Engineer: The target is an AraC-type arabinose-binding/dimerisation domain-containing protein from Odoribacteraceae. Its site is a largely helical, hydrophobic surface with several charged residues.

Target: MREYGENSTMNQNDNVSLNFTMNKHDMGEKVKRETFAYNLTLILLKGEARIEIPGTGSHDLHREELTFIPAETTYQLNITRDCLILEIRFKEISNLFCRLFFKHLTTLCKNVTYRFMPLPSCSAMKDYIEKVTTFMNARDASILTPDYELFVILGVYYPRSTIANFLYPYLLTIKP

Starting minibinder: MKTPDEVADRMIDFFFEIFFSDKDYFPDVSEKFIKKAKRLLIRLRDKFRSKSMSESEFLRLFFSIFFRLDKEFERLLR

Co-folded model of the target and the binder:
């Protein structure tokens, strides 16, 4: 993970827009998150937790399911068993492939009735999660995962209407 | 996506679907570049189909080639 101050001196690899954070939470914690400027994918790696999103409801987080929470969303996690949560955060993704892919998904949004629906991980997604986890544990900046890898896995291994629904709140905010 | 062969075909189809289905983005894509992209991806698929590599190795190499091609496409759009 790149630190804030160090990013100000580097101008290469700025095509990598994803930020990764790993959080431990103890059983019994209620973790409140106020609105934030980034889009978030939560992935429960260990333990048990329940997410509450005003207006959407309450949902159990299942191991290695992807839960998408758009920017400007308040939510709460109720930790029912000591847990480890991976967060994948982004504001904008400028990579050409991703811009074209999001444009494609946006055309599908006309036919989507949005539902809050976490995605189970296919084997390729589990491998990606393990790669990210290895990167974070080693704290080795030379191990970088390109932004498009996540979205290529989504585009190849999941139905397109499912991914258009999953990212729907984000897709509505981006320009054609 | 149930079989390794279907995954490899789908990855190649997906790449070309995203980059070539919208001609407004690539009005001047050269035949040479298209042939280059096809050769790289098909060669990898053929190695995977011959069972000379695992699915994890295929994905790693695919994304390496994908990254290179993505950068070449960005250059072509300038």
């Amino acid at each position: 993970m790149r630190e804030y101050g160090e990013n100000s001196t580097m101008n290469q690899n700025d095509n990598v827009s994803l930020n990764f954070t790993m959080n431990k939470h103890d059983m019994g914690e209620k973790v409140k998150r106020e609105t934030f400027a980034y889009n978030l994918t939560l992935i429960l790696l260990k333990g048990e937790a329940r997410i509450e999103i005003p207006g959407t409801g309450s949902h159990d987080l299942h191991r290695e399911e992807l839960t998408f929470i758009p920017a400007e969303t308040t939510y709460q996690l109720n930790i029912t068993r000591d847990c480890l949560i991976l967060e994948i955060r982004f504001k904008e993704i400028s990579n050409l492939f991703c811009r074209l892919f999001f444009k494609h998904l946006t055309t599908l949004c006309k036919n989507v009735t949005y539902r809050f629906m976490p995605l189970p991980s296919c084997s390729a997604m589990k491998d990606y999660i393990e790669k990210v986890t290895t990167f974070m544990n080693a704290r080795d900046a030379s191990i970088l995962t390109p932004d498009y890898e996540l979205f290529v896995i989504l585009g190849v291994y999941y139905p397109r209407s499912t991914i258009a629904n999953f990212l729907y709140p984000y897709l509505l905010t981006i320009k054609p | 996506m149930k079989t390794p062969d279907e995954v490899a075909d789908r990855m190649i189809d997906f790449f070309f679907e995203i980059f070539f289905s919208d001609k407004d983005y690539f009005p001047d894509v050269s035949e040479k570049f298209i042939k280059k992209a096809k050769r790289l991806l098909i060669r990898l698929r053929d190695k995977f189909r011959s069972k000379s590599m695992s699915e994890s190795e295929f994905l790693r190499l695919f994304f390496s080639i994908f990254f290179r091609l993505d950068k070449e496409f960005e250059r072509l759009l300038r």

Analyst: The binder meets it mainly through helices 1 and 3. All structures and binding effects here are computed, not measured.

Engineer: Take K2L/D70S/K71N. Lys2 has no steady contact, Asp70 hydrogen-bonds to target Phe97's backbone, and Lys71 grazes target Asn15.

Analyst: This ranks higher and becomes the running best. Leu2 meets target Tyr157, while Ser70 and Asn71 lack steady partners. Added hydrophobic contact may help, but no replacement is isolated.

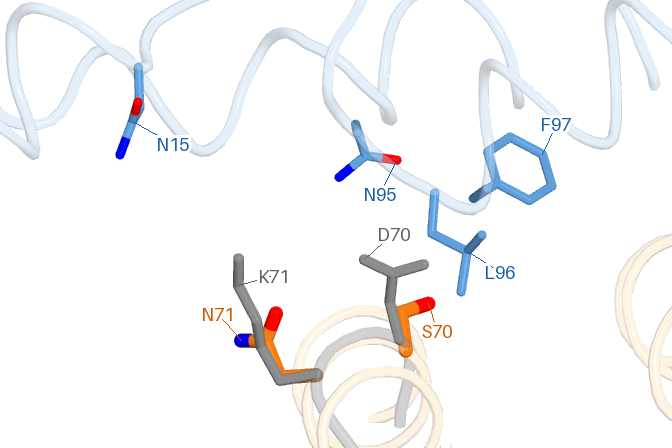
D70S/K71N near target Asn15 and Phe97, with old side chains gray, new ones orange and target residues blue. Only one of the repeated predictions is pictured each time, with dashes for its possible hydrogen bonds; the description keeps to bonds found in a majority of the models.

Engineer: And E17R/F19M/F66L/F67W? Glu17 pairs with target Arg160; the phenylalanines cover target Leu96, Phe97, Leu100, Tyr148 and Val152.

Analyst: Predicted affinity falls sharply. The salt bridge disappears, Met19 keeps only target Phe97, and Trp67 reaches target Leu144 and Pro146. Charge reversal and thinner packing are plausible causes.

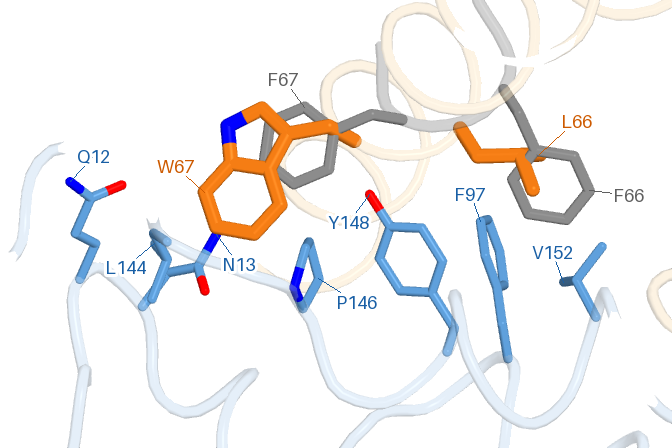
F67W/F66L near target Phe97, Pro146 and Tyr148.

Engineer: What about F19L/F67H/F73Y/L77M? Phe19 touches target Leu96, Phe97 and Leu100, and Phe67 target Tyr148. Phe73 and, marginally, Leu77 meet target Leu96.

Analyst: It ranks lower. His67 hydrogen-bonds to target Tyr148 and Tyr73 keeps its contact, but Leu19, like methionine, holds only target Phe97. Position 19 may need the ring's reach.

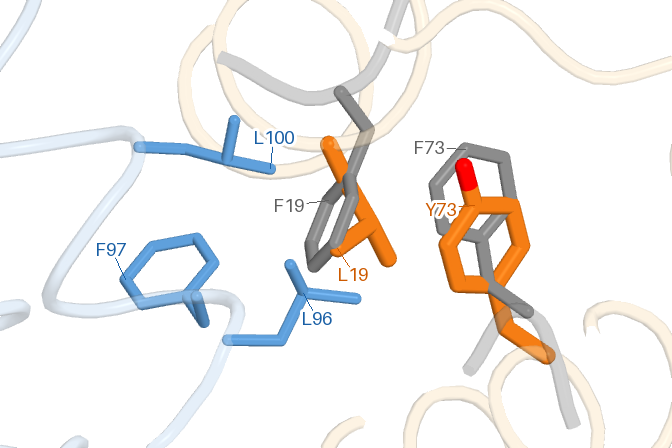
F19L/F73Y near target Leu96, Phe97 and Leu100.

Engineer: Consider V7A/F14L/S54D/F67V. Val7 touches target Tyr157, Phe67 target Tyr148, and Ser54 nothing steadily. Phe14 lies among target Phe97, Phe101, Val152, Gly155, Val156 and Arg160.

Analyst: Predicted affinity rises greatly, making this the running best. Leu14 gives up target Phe101 and Arg160, Val67 adds target Thr145, and binder Phe63 gains target Tyr148. Smaller hydrophobic side chains may collectively seat the helices better.

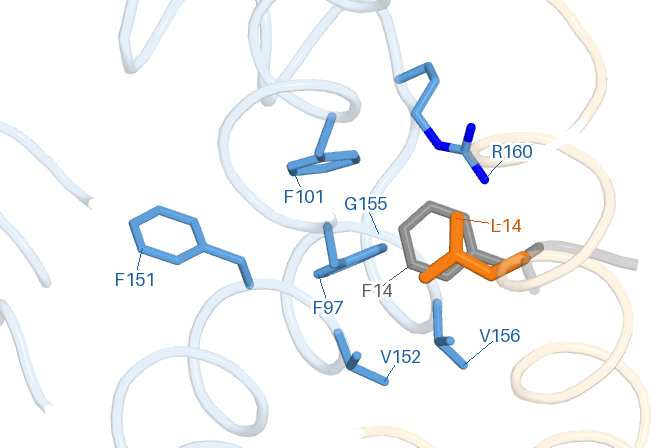
F14L among target Phe97, Val152 and Val156.

Engineer: How does I18V/D22A/F66L fare? Ile18 contacts target Phe97, Leu100, Phe101 and His104; Asp22 pairs with target Lys103; Phe66 touches target Phe97, Tyr148 and Val152.

Analyst: It ranks better and is carried forward. Val18 releases target His104, which binder Glu17 now hydrogen-bonds. Ala22 trades the salt bridge for target Leu100, and Leu66 leaves target Val152. Again, less bulk may improve the fit.

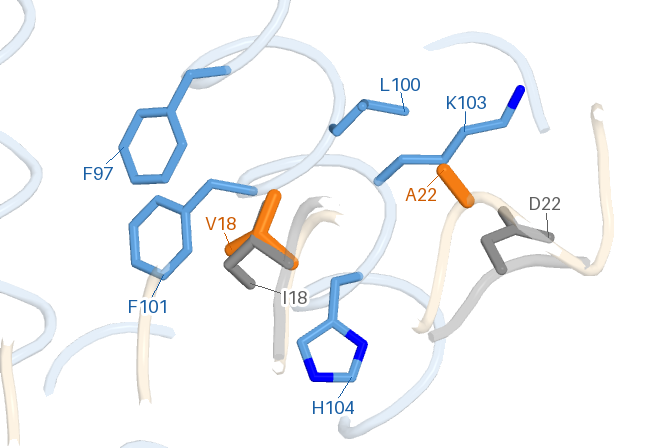
I18V/D22A near target Leu100, Lys103 and His104.

Engineer: Next is V67E/S70A/F73V/E74D. Val67 touches target Thr145 and Tyr148, and Ser70 now hydrogen-bonds to target Phe97's backbone. Phe73 and Glu74 cover target Leu96, with Glu74 also bridging to target Arg99.

Analyst: This ranks far lower. The binder shifts, and although Glu67 hydrogen-bonds to target Tyr148, the bond from position 70 and the salt bridge vanish. Alanine lacks a hydroxyl, and aspartate is probably too short.

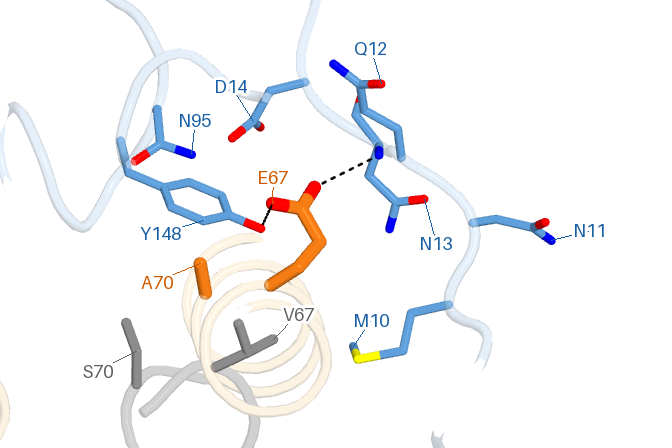
V67E/S70A near target Asn95 and Tyr148.

Engineer: And R10L/F15R/V18E/N71Q? Arg10 hydrogen-bonds to target Val156's backbone, and Val18 sits against target Phe97, Leu100 and Phe101. Phe15 and Asn71 only brush the target.

Analyst: It is expected to reduce affinity greatly. No reliable binding arrangement emerges, so new contacts are unknown. Burying charge against hydrophobic residues is a likely penalty.

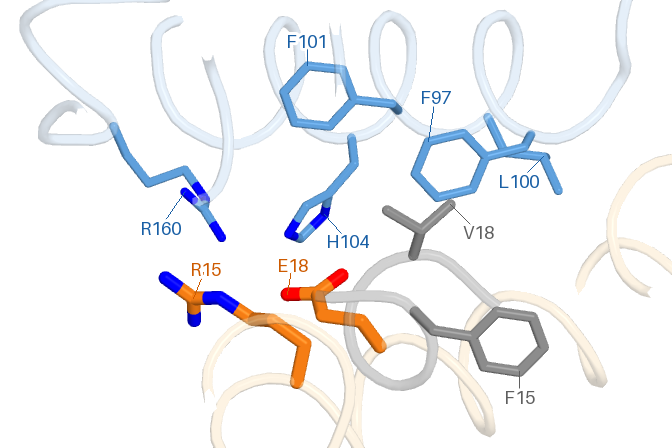
V18E/F15R, laid onto the earlier design's pose, near target Phe97 and Phe101.

Engineer: What of R10K/K32R/R78Q? Only Arg10 has a steady partner, target Val156.

Analyst: Predicted affinity is about unchanged, so the running best stays. Lys10 still touches target Val156 without the hydrogen bond, suggesting that bond is dispensable.

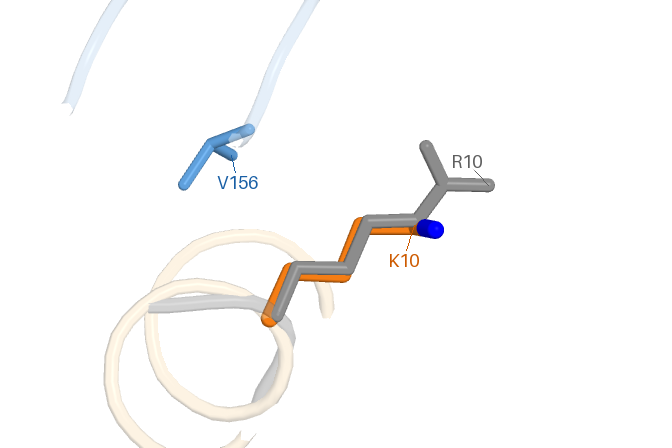
R10K beside target Val156.

Engineer: And K23R/K51G/S64A, where none of the old residues steadily contacts the target?

Analyst: The set is predicted to be harmless, but is not kept. The new residues also make no lasting contact, which probably explains it.

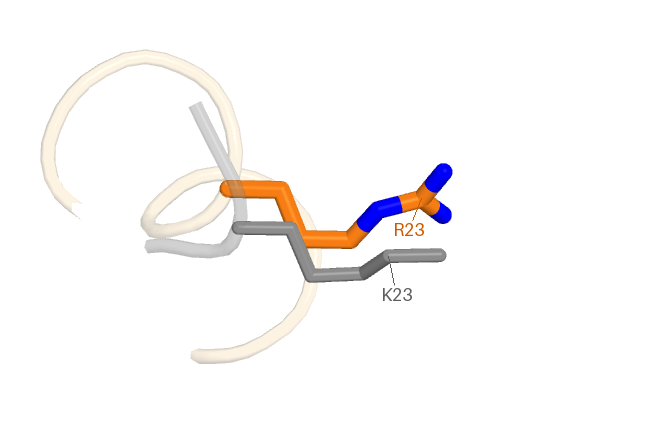
K23R, with no target residue close enough to draw.

Engineer: Take L2M/R10F/V67Y/S70M. Leu2 touches target Tyr157, and Val67 target Thr145 and Tyr148. Arg10 and Ser70 hydrogen-bond to the target backbone.

Analyst: It ranks far worse, and the binder cannot be placed with confidence. Larger residues at 67 and 70 might crowd target Tyr148, though there are no dependable contacts to confirm that.

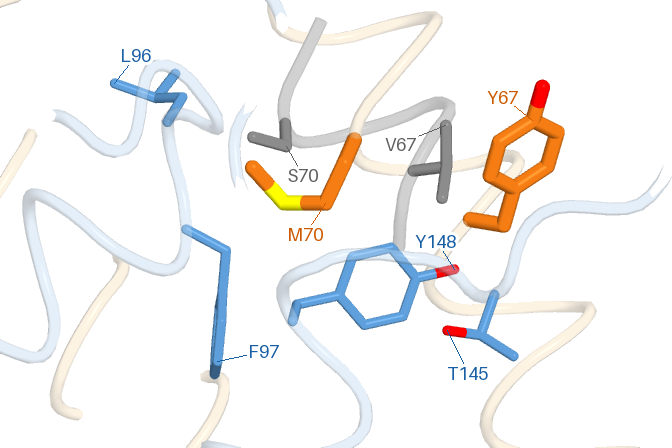
S70M/V67Y near target Phe97, Thr145 and Tyr148.

Engineer: How about L2I/F62N/E74I? Leu2 meets target Tyr157, Phe62 target Val152, and Glu74 target Leu96 and Arg99.

Analyst: Predicted affinity falls steeply. Both isoleucines retain packing, but the salt bridge goes, Asn62 has no steady partner, and binder Ser70 loses its hydrogen bond. Helix 3 seems to lose several supports together.

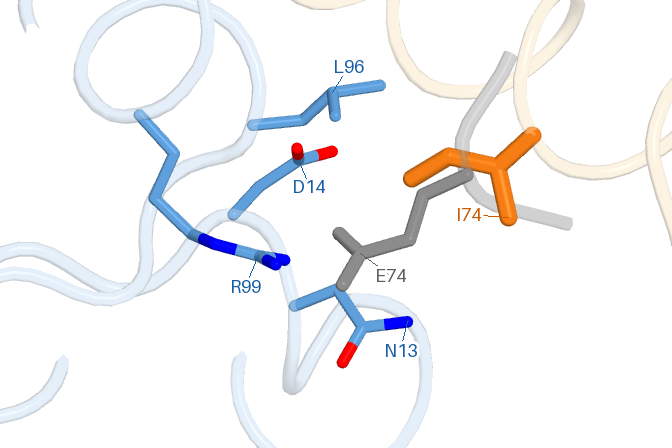
E74I near target Leu96 and Arg99.

Engineer: And E6Q/Y25D/S64A? Tyr25 rests against target Lys103; the other two lack steady contacts.

Analyst: It ranks about level, leaving the running best in place. Asp25 only grazes target Lys103, so the ring's packing appears to matter little.

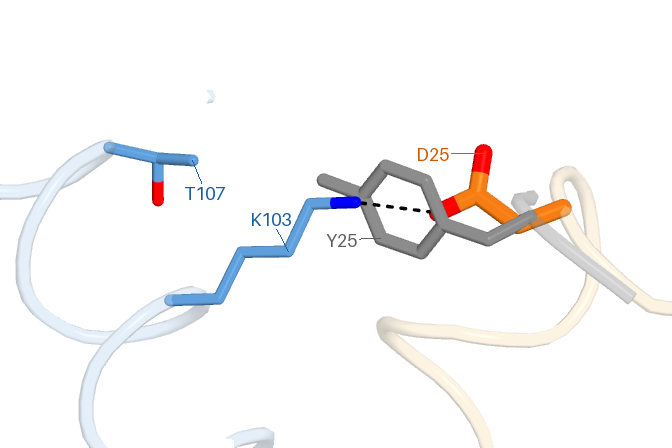
Y25D near target Lys103 and Thr107.

Engineer: Consider L14F/F26H/F62H/F63H. Leu14 contacts target Phe97, Phe101, Val152 and Gly155, and Phe26 brushes target Leu100. Phe62 and Phe63 share target Val152, with Phe63 also on target Tyr148 and Glu149.

Analyst: This is predicted to be very harmful. Phe14 touches more residues, but neither His62 nor His63 holds target Val152, and the polar links from binder Ser70 and Glu74 break. Restored bulk, more polar rings, or both could be responsible.

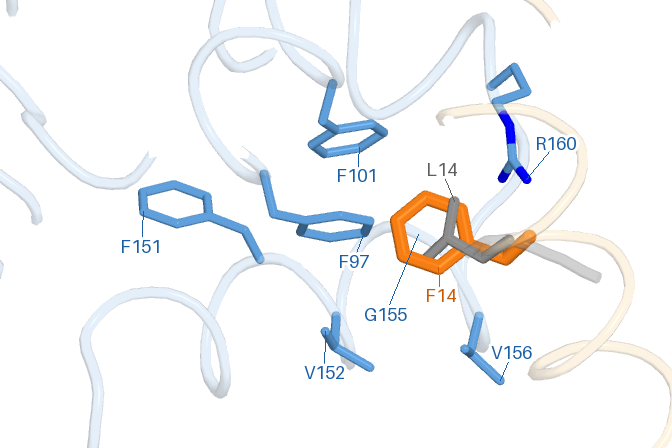
L14F among target Phe97, Phe101 and Val152.

Engineer: What about M11L/V18H/A22V? Met11 touches target Val156, Ala22 target Leu100, and Val18 target Phe97, Leu100 and Phe101.

Analyst: The variant ranks much lower, with no trustworthy placement. A larger, polar histidine may fit poorly into that hydrophobic patch, although the other replacements could contribute.

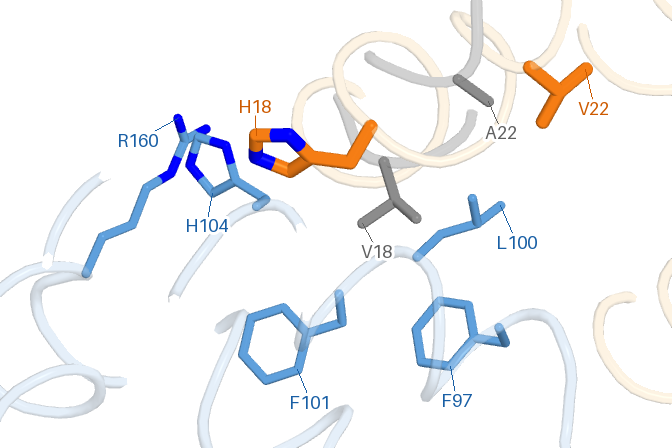
V18H/A22V near target Phe97, Leu100 and Phe101.

Engineer: And A22I/Y25F/F62Y? The old residues touch target Leu100, Lys103 and Val152, respectively.

Analyst: Predicted affinity falls. Ile22 and Tyr62 keep their partners, but Phe25 does not, and binder Phe19 and Ser70 lose their links to target Phe97. Extra bulk at 22 or 62 may disturb the seating.

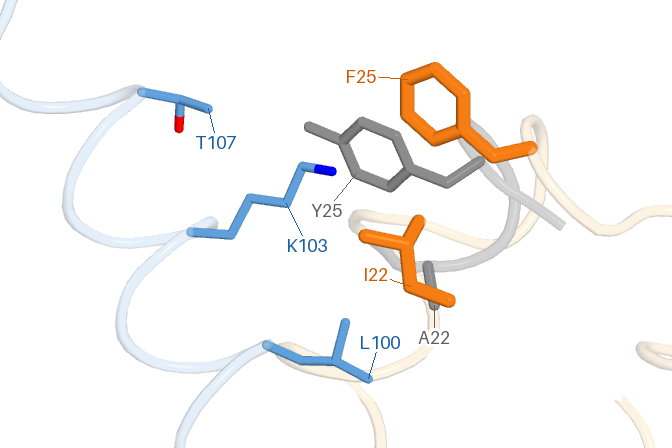
A22I/Y25F near target Leu100 and Lys103.

Engineer: How does F19I/Y25D/F63M do? Phe19 covers target Phe97 and Leu100, Tyr25 target Lys103, and Phe63 target Tyr148, Glu149 and Val152.

Analyst: It ranks much worse. Asp25 forms a salt bridge with target Lys103 and Met63 retains its neighbours, but Ile19 loses steady contact, as does binder Ser70. Since Y25D is tolerated in another variant, suspicion falls on the lost phenylalanines, especially Phe19.

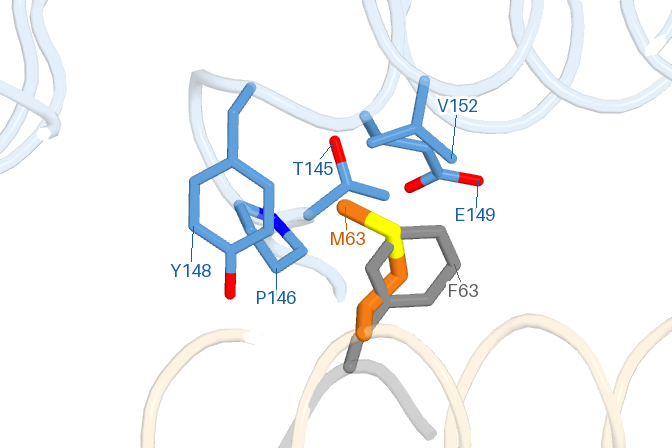
F63M near target Tyr148, Glu149 and Val152.

Engineer: And V18W/F19I/Y25E? Val18 and Phe19 share target Phe97 and Leu100, Val18 also meets target Phe101, and Tyr25 touches target Lys103.

Analyst: A large fall in affinity is predicted. Trp18 reaches target Tyr148 and Val152, and Glu25 pairs with target Lys103. However, Trp18 and Ile19 miss target Leu100, and binder Glu17 loses target His104. Tryptophan may be too large here, though F19I could share the blame.

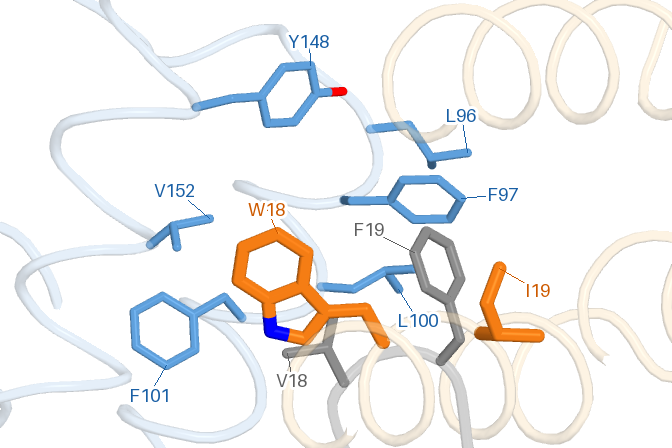
V18W/F19I near target Phe97, Leu100 and Tyr148.

Engineer: Which design is best overall?

Analyst: The one combining K2L/D70S/K71N, V7A/F14L/S54D/F67V and I18V/D22A/F66L. It ranks far higher than the start, with a confidently predicted interface.

Final sequence: MLTPDEAADRMIDLFFEVFFSAKDYFPDVSEKFIKKAKRLLIRLRDKFRSKSMDESEFLRLFFSILVRLSNEFERLLR

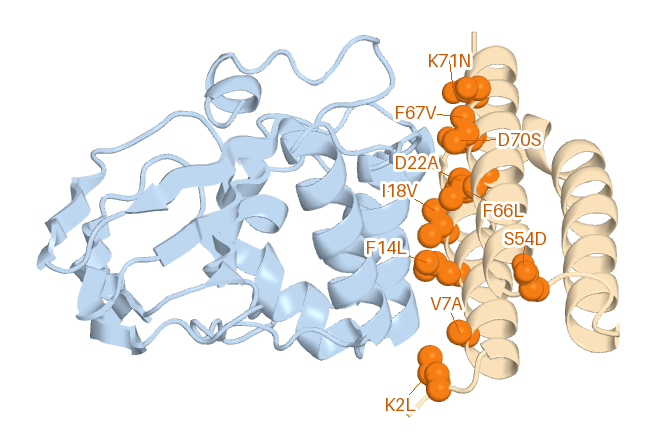
The final complex, with the target pale blue, the binder pale orange and side chains differing from the start as orange spheres.

Engineer: So what does this target want from a binder?

Analyst: The predictions favor compact hydrophobic side chains at binder positions 14, 18 and 22, against the patch formed by target Phe97, Leu100 and Phe101, and at 66 and 67, beside target Tyr148. They favor keeping phenylalanine at 19, over target Phe97 and Leu100, and at 62 and 63, on target Val152. Around this core, they prefer Glu17 for target His104 and Arg160, Ser70 for target Phe97's backbone, and Glu74 for target Arg99.

Because the replacements come in groups, each preference is an inference. Still, the predictions argue against charge or bulk at 18, losing the ring at 19, polar residues at 62 and 63, and replacing either salt-bridging glutamate.